# Side-chain changes in a nanobody against holo-[acyl-carrier-protein] synthase

The target was holo-[acyl-carrier-protein] synthase from Lentisphaerota.

Target sequence: MILGMGTDIVEISRIRKILKKNSYEFLSKVFTRKELRESQAKKNSAEYLAGRWAVKEAVSKALGCGIGSDCSWKDINTANDAKGAPKTSLSGTALKTSRKKHAGKIHVSISHEKDFAIATVILEK

Starting nanobody, numbered sequentially along its chain: QVQLQESGGGLVQAGGSLRLSCAASGNISRILEMGWYRQAPGKERELVASITSDGSTEYADSVKGRFTISRDNAKNTVYLQMNSLKPEDTAVYYCAALQVVVLGDDDGDPKLKLYWGQGTQVTVSS

The predicted pose of the binder on its target:
Amino acid sequence: MILGMGTDIVEISRIRKILKKNSYEFLSKVFTRKELRESQAKKNSAEYLAGRWAVKEAVSKALGCGIGSDCSWKDINTANDAKGAPKTSLSGTALKTSRKKHAGKIHVSISHEKDFAIATVILEK
Amino acid sequence: QVQLQESGGGLVQAGGSLRLSCAASGNISRILEMGWYRQAPGKERELVASITSDGSTEYADSVKGRFTISRDNAKNTVYLQMNSLKPEDTAVYYCAALQVVVLGDDDGDPKLKLYWGQGTQVTVSS
Repeated sequence: MILGMGTDIVEISRIRKILKKNSYEFLSKVFTRKELRESQAKKNSAEYLAGRWAVKEAVSKALGCGIGSDCSWKDINTANDAKGAPKTSLSGTALKTSRKKHAGKIHVSISHEKDFAIATVILEK
Repeated sequence: QVQLQESGGGLVQAGGSLRLSCAASGNISRILEMGWYRQAPGKERELVASITSDGSTEYADSVKGRFTISRDNAKNTVYLQMNSLKPEDTAVYYCAALQVVVLGDDDGDPKLKLYWGQGTQVTVSS
């Protein structure tokens, strides 16, 4: 049973500007340290991080709460599995919120187009 | 673009202590975090401890309570104080820095890159 769905689109240039402006405060606020470390192996760090950001927004929409006290940026971590597929895990208050909704599975898909990254999240019982 | 130089490794008996140092030079701008990784013979390189530019720290479970990472911003140097050393801590210890780099022209894409030192051997005898 589908308990929630969220979609978000992120302009990659927005992340590129943040990286160029030495915006450590934003990067450390939004991305987990694991996500930042994983991006170092990518040809296009801005594209990679835009996808991770889109996932975080999409998760918050699927949970129905938005980013805030019930779902913070760093409670959401997305990493590639051995086959390169994104897998999202929740911690902290986002995990508690998902359990209150009885969510058992999180499905994530990320796509990139030249200027944009899009993520779709489905919460399933 | 950052250059990293480790020091402080060596041979120590179990229960002893060592302090590793990592001096950063060259282009030290836009470093998001610095830290220590280790690689024992036949094993993969693993994170030991890291510290962000704002001072937040992270430790591997195997070293919590025994190792302390710290930073001297004036010297651009990160330290790893290793106490209560065990034979299983024996490894080559590598300093690492995660840095945002913009290479080439003004329109070049920024990248996050992980830079490494040459490594320093730590050997803990029983």

Every structure here was predicted, and every binding outcome was computed from those structures rather than measured.

## Trial 1: S53D and S56Y

S53D with S56Y gave a far poorer predicted binder than the starting design, which stayed the reference, the best design so far. In CDR2, D53 gained a hydrogen bond to target Y24, while Y56, like the serine, only grazed target R33. The nanobody also shifted, losing hydrogen bonds from its R30 to target K20 and its S50 to target R33, which may have outweighed the gain.

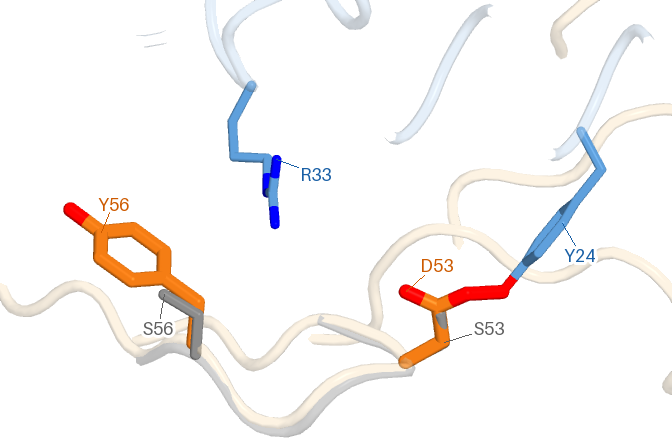
S53D and S56Y near target Y24 and R33, with the old binder laid onto the new pose (old side chains gray, new orange, target blue). The close-ups each come from a single predicted structure, whose polar contacts are dashed; a bond that most other predictions lack is treated as absent in the text.

## Trial 2: E58L and V100I

With E58L and V100I, computed binding went down, and neither was kept. Binder E58 had formed salt bridges with target R33 and R37, which the uncharged leucine hardly contacted. In CDR3, I100 rested against target L19 as valine had, making the lost charge pairing the likelier cause.

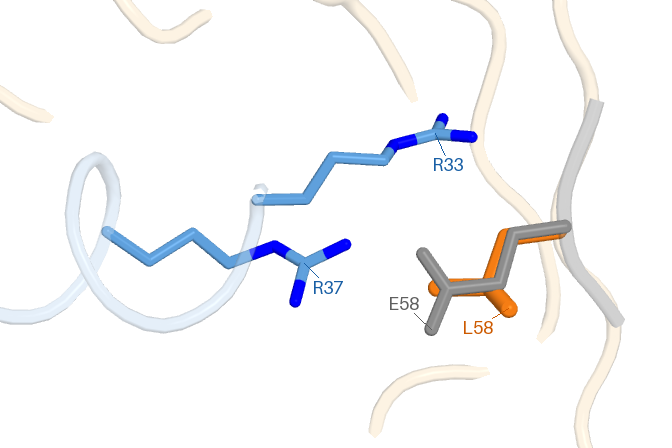
E58L beside target R33 and R37.

## Trial 3: S50R and D107G

S50R plus D107G was computed to be strongly unfavorable and was dropped. Binder S50 had hydrogen-bonded to target R33 and R37, whereas D107 had only brushed target K20. The variant could not be placed reliably, but a long, positive side chain beside those arginines would plausibly crowd and repel them.

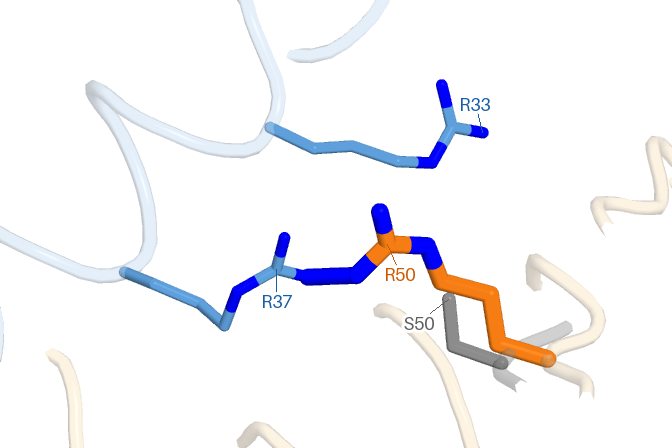
S50R beside target R33 and R37.

## Trial 4: L32I, S53G and D106N

L32I, S53G and D106N left computed binding about level, so the reference stood. In CDR1, I32 kept leucine's contact with target Y24 but not L27, G53 remained marginal, and N106 lost a backbone hydrogen bond to target K20. Binder T52 and D54 also lost their hydrogen bonds to target Y24, perhaps offset by a new bond from binder S56 to target R33.

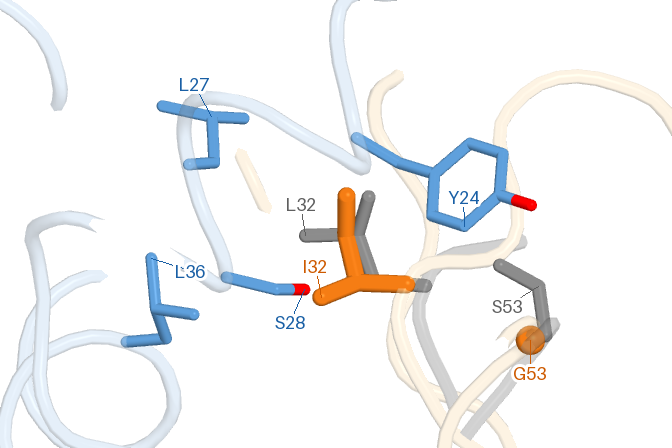
L32I and S53G with target Y24, L27, S28 and L36.

## Trial 5: L32I, V100I and L112E

Combining L32I, V100I and L112E was predicted to diminish binding greatly, and the set was discarded. No dependable pose emerged. Both isoleucines had appeared earlier with milder outcomes, so suspicion fell on L112E. That leucine had nestled against target L19, L36 and Q40, a largely nonpolar patch where burying a charge would probably be costly.

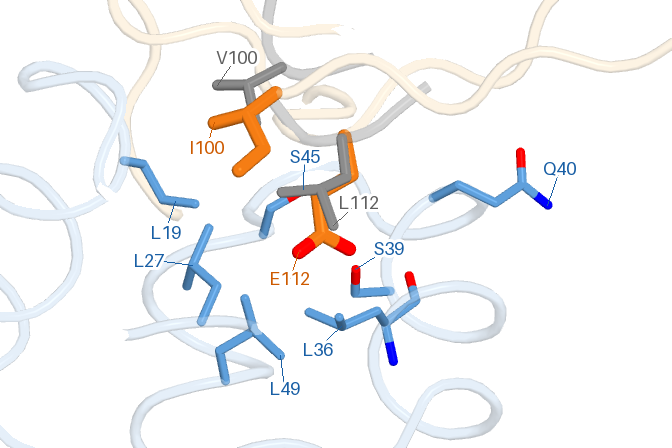
L112E and V100I, laid onto the earlier pose, near target L19, L27, L36 and Q40.

## Trial 6: E33T, T52N and G108Y

E33T, T52N and G108Y made a much poorer predicted binder and were not kept. In the reference, E33 formed salt bridges with target R33 and R37, T52 contacted target Y24 and R33, and the G108 backbone hydrogen-bonded to target K20. Losing the acid or the flexible glycine could have hurt, but the variant's placement was too uncertain to tell.

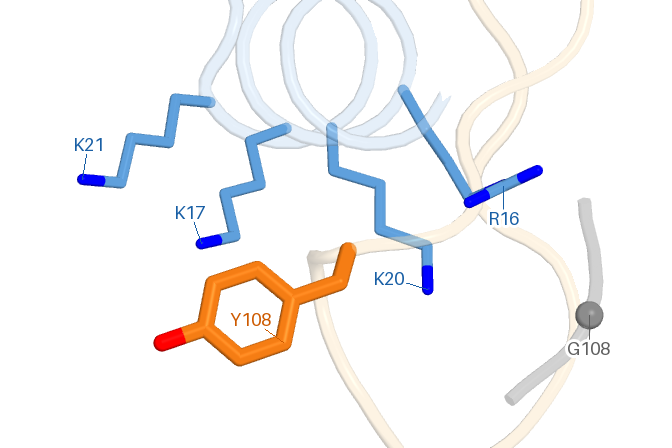
G108Y, laid onto the earlier pose, near target R16, K17, K20 and K21.

## Trial 7: G108P, D109E and K111R

G108P, D109E and K111R were predicted to boost binding, and this design became the reference. The longer E109 retained aspartate's salt bridge with target R16 and added packing against it, while R111 stayed peripheral. P108 gave up glycine's backbone hydrogen bond to target K20, but binder D107 supplied one instead and V102 settled against that lysine. Proline may also have stiffened CDR3, though no change was tested alone.

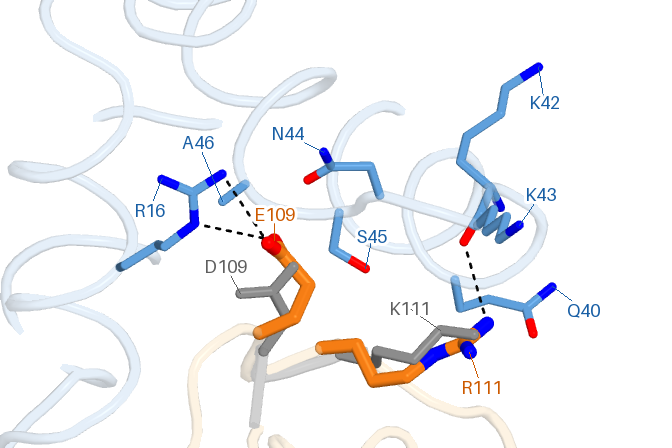
D109E and K111R near target R16, K42, K43 and S45.

## Trial 8: P110Y and L114I

P110Y with L114I was computed to be unfavorable, leaving the reference in place. Y110 kept proline's packing against target L19 and K20 but not R16, and I114 met target Q40 as leucine had. The recently gained contacts from binder V102 and D107 to target K20 disappeared, suggesting that the loop fitted less well.

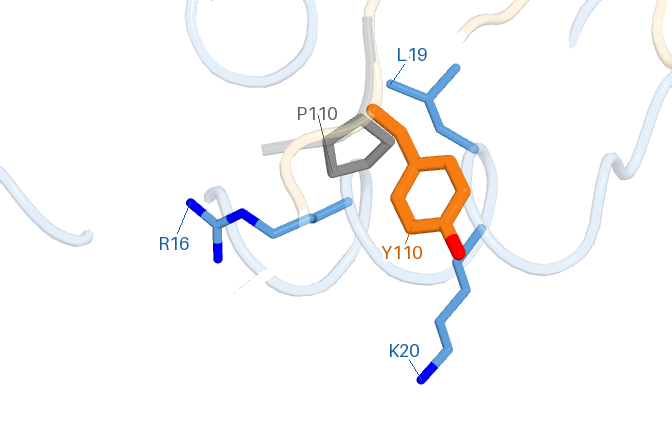
P110Y beside target R16, L19 and K20.

## Trial 9: E58T and R111Y

After E58T and R111Y, computed binding went down sharply, and both were dropped. T58 lay against target R33 but could not replace glutamate's salt bridges to target R33 and R37. Binder position 111 only skimmed target S45 before and after, again pointing to the missing acid.

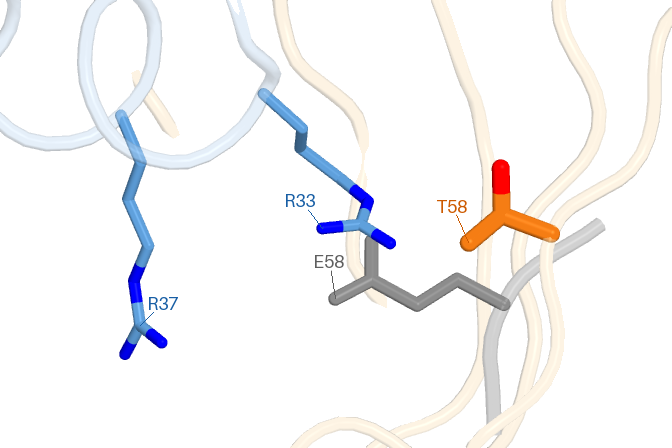
E58T beside target R33 and R37.

## Trial 10: D54L, D107Y and P110W

The D54L, D107Y and P110W variant was a far poorer predicted binder and was set aside. L54 and Y107 lost hydrogen bonds to target Y24 and K20, respectively, while the bulky W110 reached target L19, L27, S45 and L49. The nanobody shifted, and its E33 and S50 lost their bonds to target R37. The new packing apparently did not compensate.

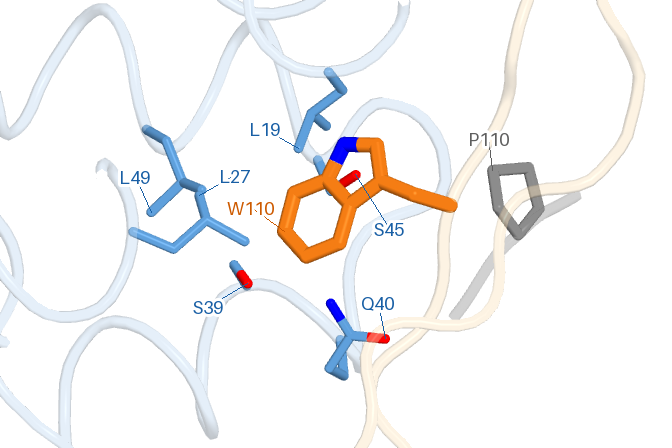
P110W among target L19, L27, S45 and L49, with the old binder laid onto the new pose.

## Trial 11: L32M and D54N

L32M and D54N were computed to be roughly neutral and were not adopted. Methionine preserved leucine's packing against target Y24 and L27, and asparagine preserved aspartate's hydrogen bond and packing with target Y24. That contact therefore seemed not to need a negative charge.

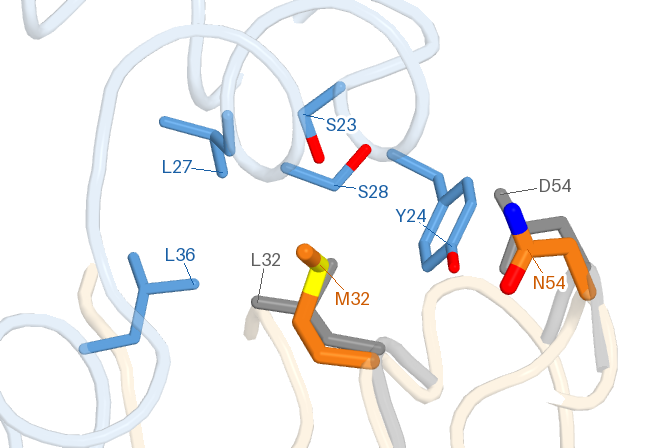
L32M and D54N near target Y24, L27 and L36.

## Trial 12: S50G, L98S and V100L

S50G, L98S and V100L were predicted to diminish binding substantially, so the reference held. Glycine removed the hydroxyl that had bonded to target R33 and R37. S98 hydrogen-bonded to target Q40 but gave up leucine's broad contact with target L36, R37 and Q40. Since L100 still met target L19, the two smaller side chains were the likelier causes.

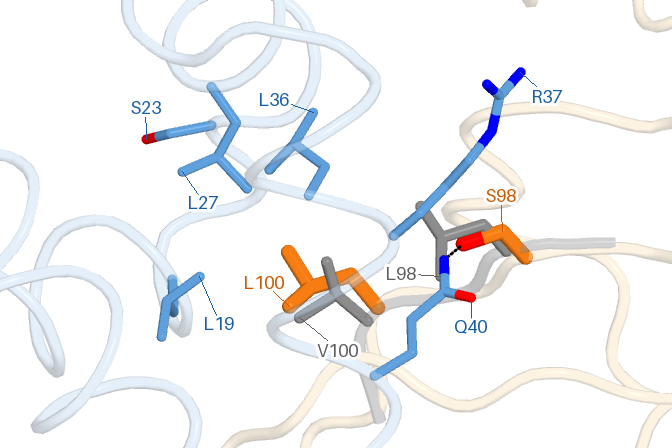
L98S and V100L with target L19, L36, R37 and Q40.

## Trial 13: E109N and L114Q

With E109N and L114Q, computed binding hardly moved, and neither was carried forward. N109 traded the salt bridge with target R16 for a hydrogen bond to the backbone of target K43, while Q114 kept leucine's contact with target Q40. Both positions appeared to tolerate a neutral, polar side chain.

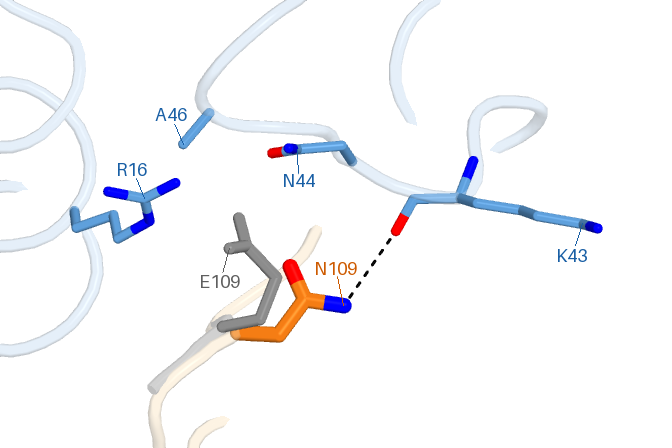
E109N near target R16, K43, N44 and A46.

## Trial 14: T57D and L98F

T57D and L98F were computed to be highly unfavorable and were discarded. D57 stayed at the fringe of target R33, and F98 met target L36, R37 and Q40 as leucine had. Elsewhere, binder D54 lost its hydrogen bond to target Y24, and E109 its packing against target R16. These modest differences did not readily explain so large a drop.

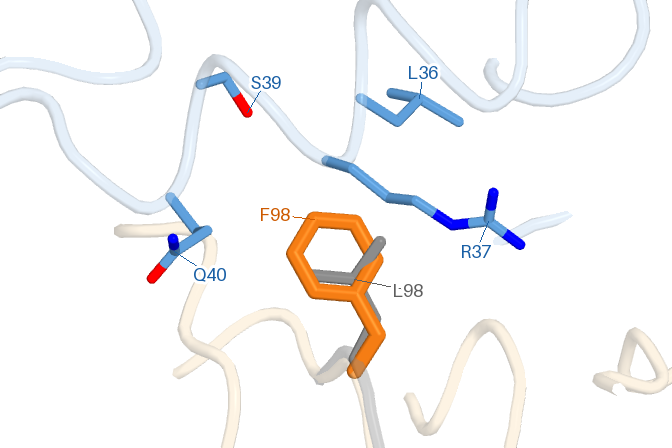
L98F beside target L36, R37, S39 and Q40.

## Trial 15: P110Y and L112P

P110Y with L112P gave a better predicted binder, which became the reference. Y110 made backbone hydrogen bonds with target L19 and S23 and lay along target K20, K21 and N22. P112 met target L27, replacing leucine's contacts with target L19, L36, Q40 and S45. Because P110Y had been part of an unfavorable pair in trial 8, its effect may have depended on P112 reshaping CDR3.

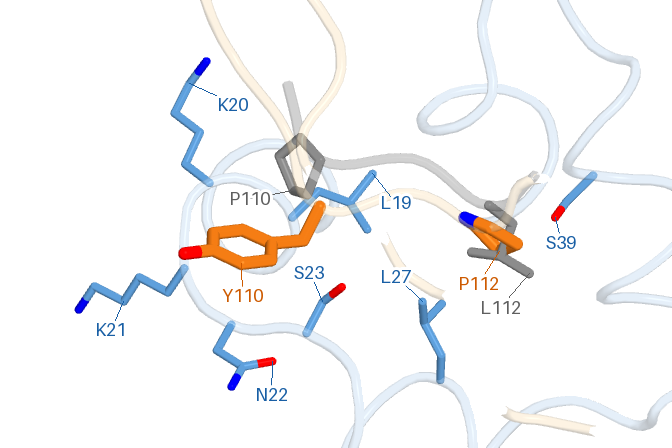
P110Y and L112P near target L19, K20, S23 and L27, with the old binder laid onto the new pose.

## Trial 16: S56A, D107S and Y110M

S56A, D107S and Y110M yielded a comparable predicted binder, and the reference stayed. A56 lost serine's side-chain hydrogen bond to target R33 but kept the backbone bond, and S107 replaced a salt bridge to target K20 with a hydrogen bond. M110 packed less widely than tyrosine yet retained the backbone bonds to target L19 and S23. The preserved main-chain contacts may explain this tolerance.

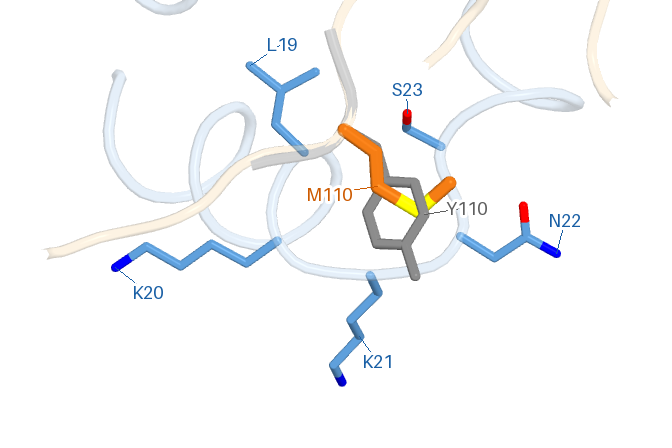
Y110M alongside target L19, K20, K21, N22 and S23.

## Trial 17: S53G and D54G

With S53G and D54G, computed binding went up, and both entered the reference. Binder S53 had hydrogen-bonded to target Y24, while D54 by now had no stable contact. Neither glycine engaged the target steadily, but binder L32 regained target L27, E33 regained its salt bridge with target R33, and S50 added a backbone hydrogen bond to that arginine. A more flexible CDR2 may have let these residues seat better.

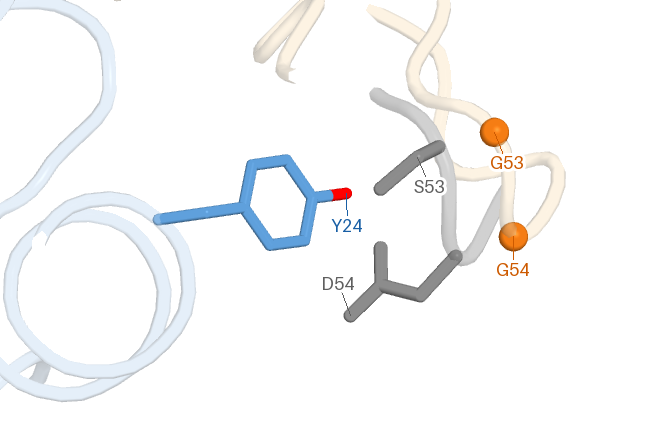
S53G and D54G near target Y24.

## Trial 18: L32M and R111F

L32M with R111F was predicted to diminish binding severely and was rejected. The nanobody took a different pose, with M32 against target G68 and S72, and F111 grazing target W53 and W73. In the reference, binder R111 had come to hydrogen-bond with the backbone of target Q40, K42 and K43, which a phenyl ring cannot do. As L32M was tolerated in trial 11, losing the arginine was the likelier cause.

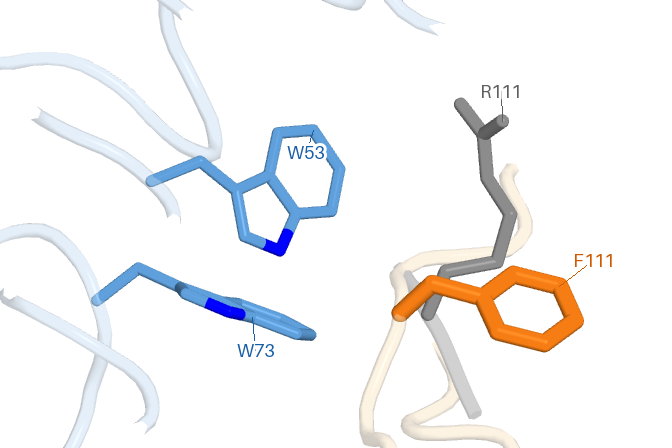
R111F near target W53 and W73, with the old binder laid onto the new pose.

## The resulting design

The best design came from trial 17 and was a far better predicted binder than the start. It carried S53G, D54G, G108P, D109E, P110Y, K111R and L112P.

Final sequence: QVQLQESGGGLVQAGGSLRLSCAASGNISRILEMGWYRQAPGKERELVASITGGGSTEYADSVKGRFTISRDNAKNTVYLQMNSLKPEDTAVYYCAALQVVVLGDDDPEYRPKLYWGQGTQVTVSS

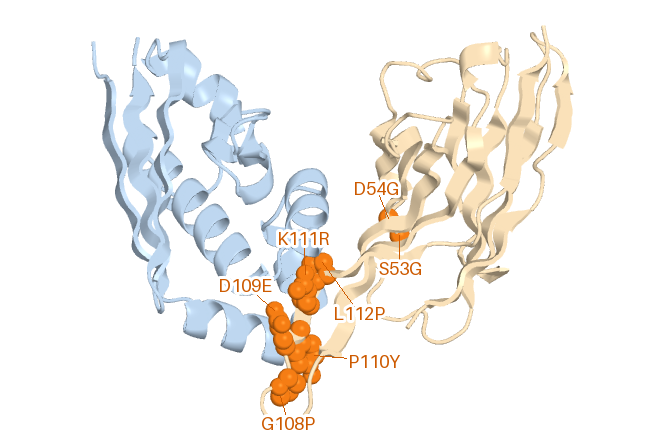
The final complex, with the target pale blue, the binder pale orange and side chains that differ from the start as orange spheres.

## What this target wants from a binder

The predictions favored acidic and small polar partners for target R33 and R37: binder E33 and E58 for salt bridges, and S50 for hydrogen bonds. Every variant that changed one of these was a poorer predicted binder, although each carried other changes too.

Nearby, they favored nonpolar packing, with binder L32 against target Y24, L27 and L36, binder L98 against target L36, R37 and Q40, and binder V100 and P112 against target L27. In the final CDR3 arrangement, R111 supplied hydrogen bonds to the target backbone, while position 110 bonded through its own backbone as either tyrosine or methionine. Glycines at binder 53 and 54 seemed to help indirectly.

The predictions argued against removing the binder's acids at 33 or 58, putting arginine or glycine at 50, replacing L98 with serine or phenylalanine, placing an acid at 112, or making 111 aromatic. New contacts were generally not favored when they came at the expense of the network around target R33 and R37.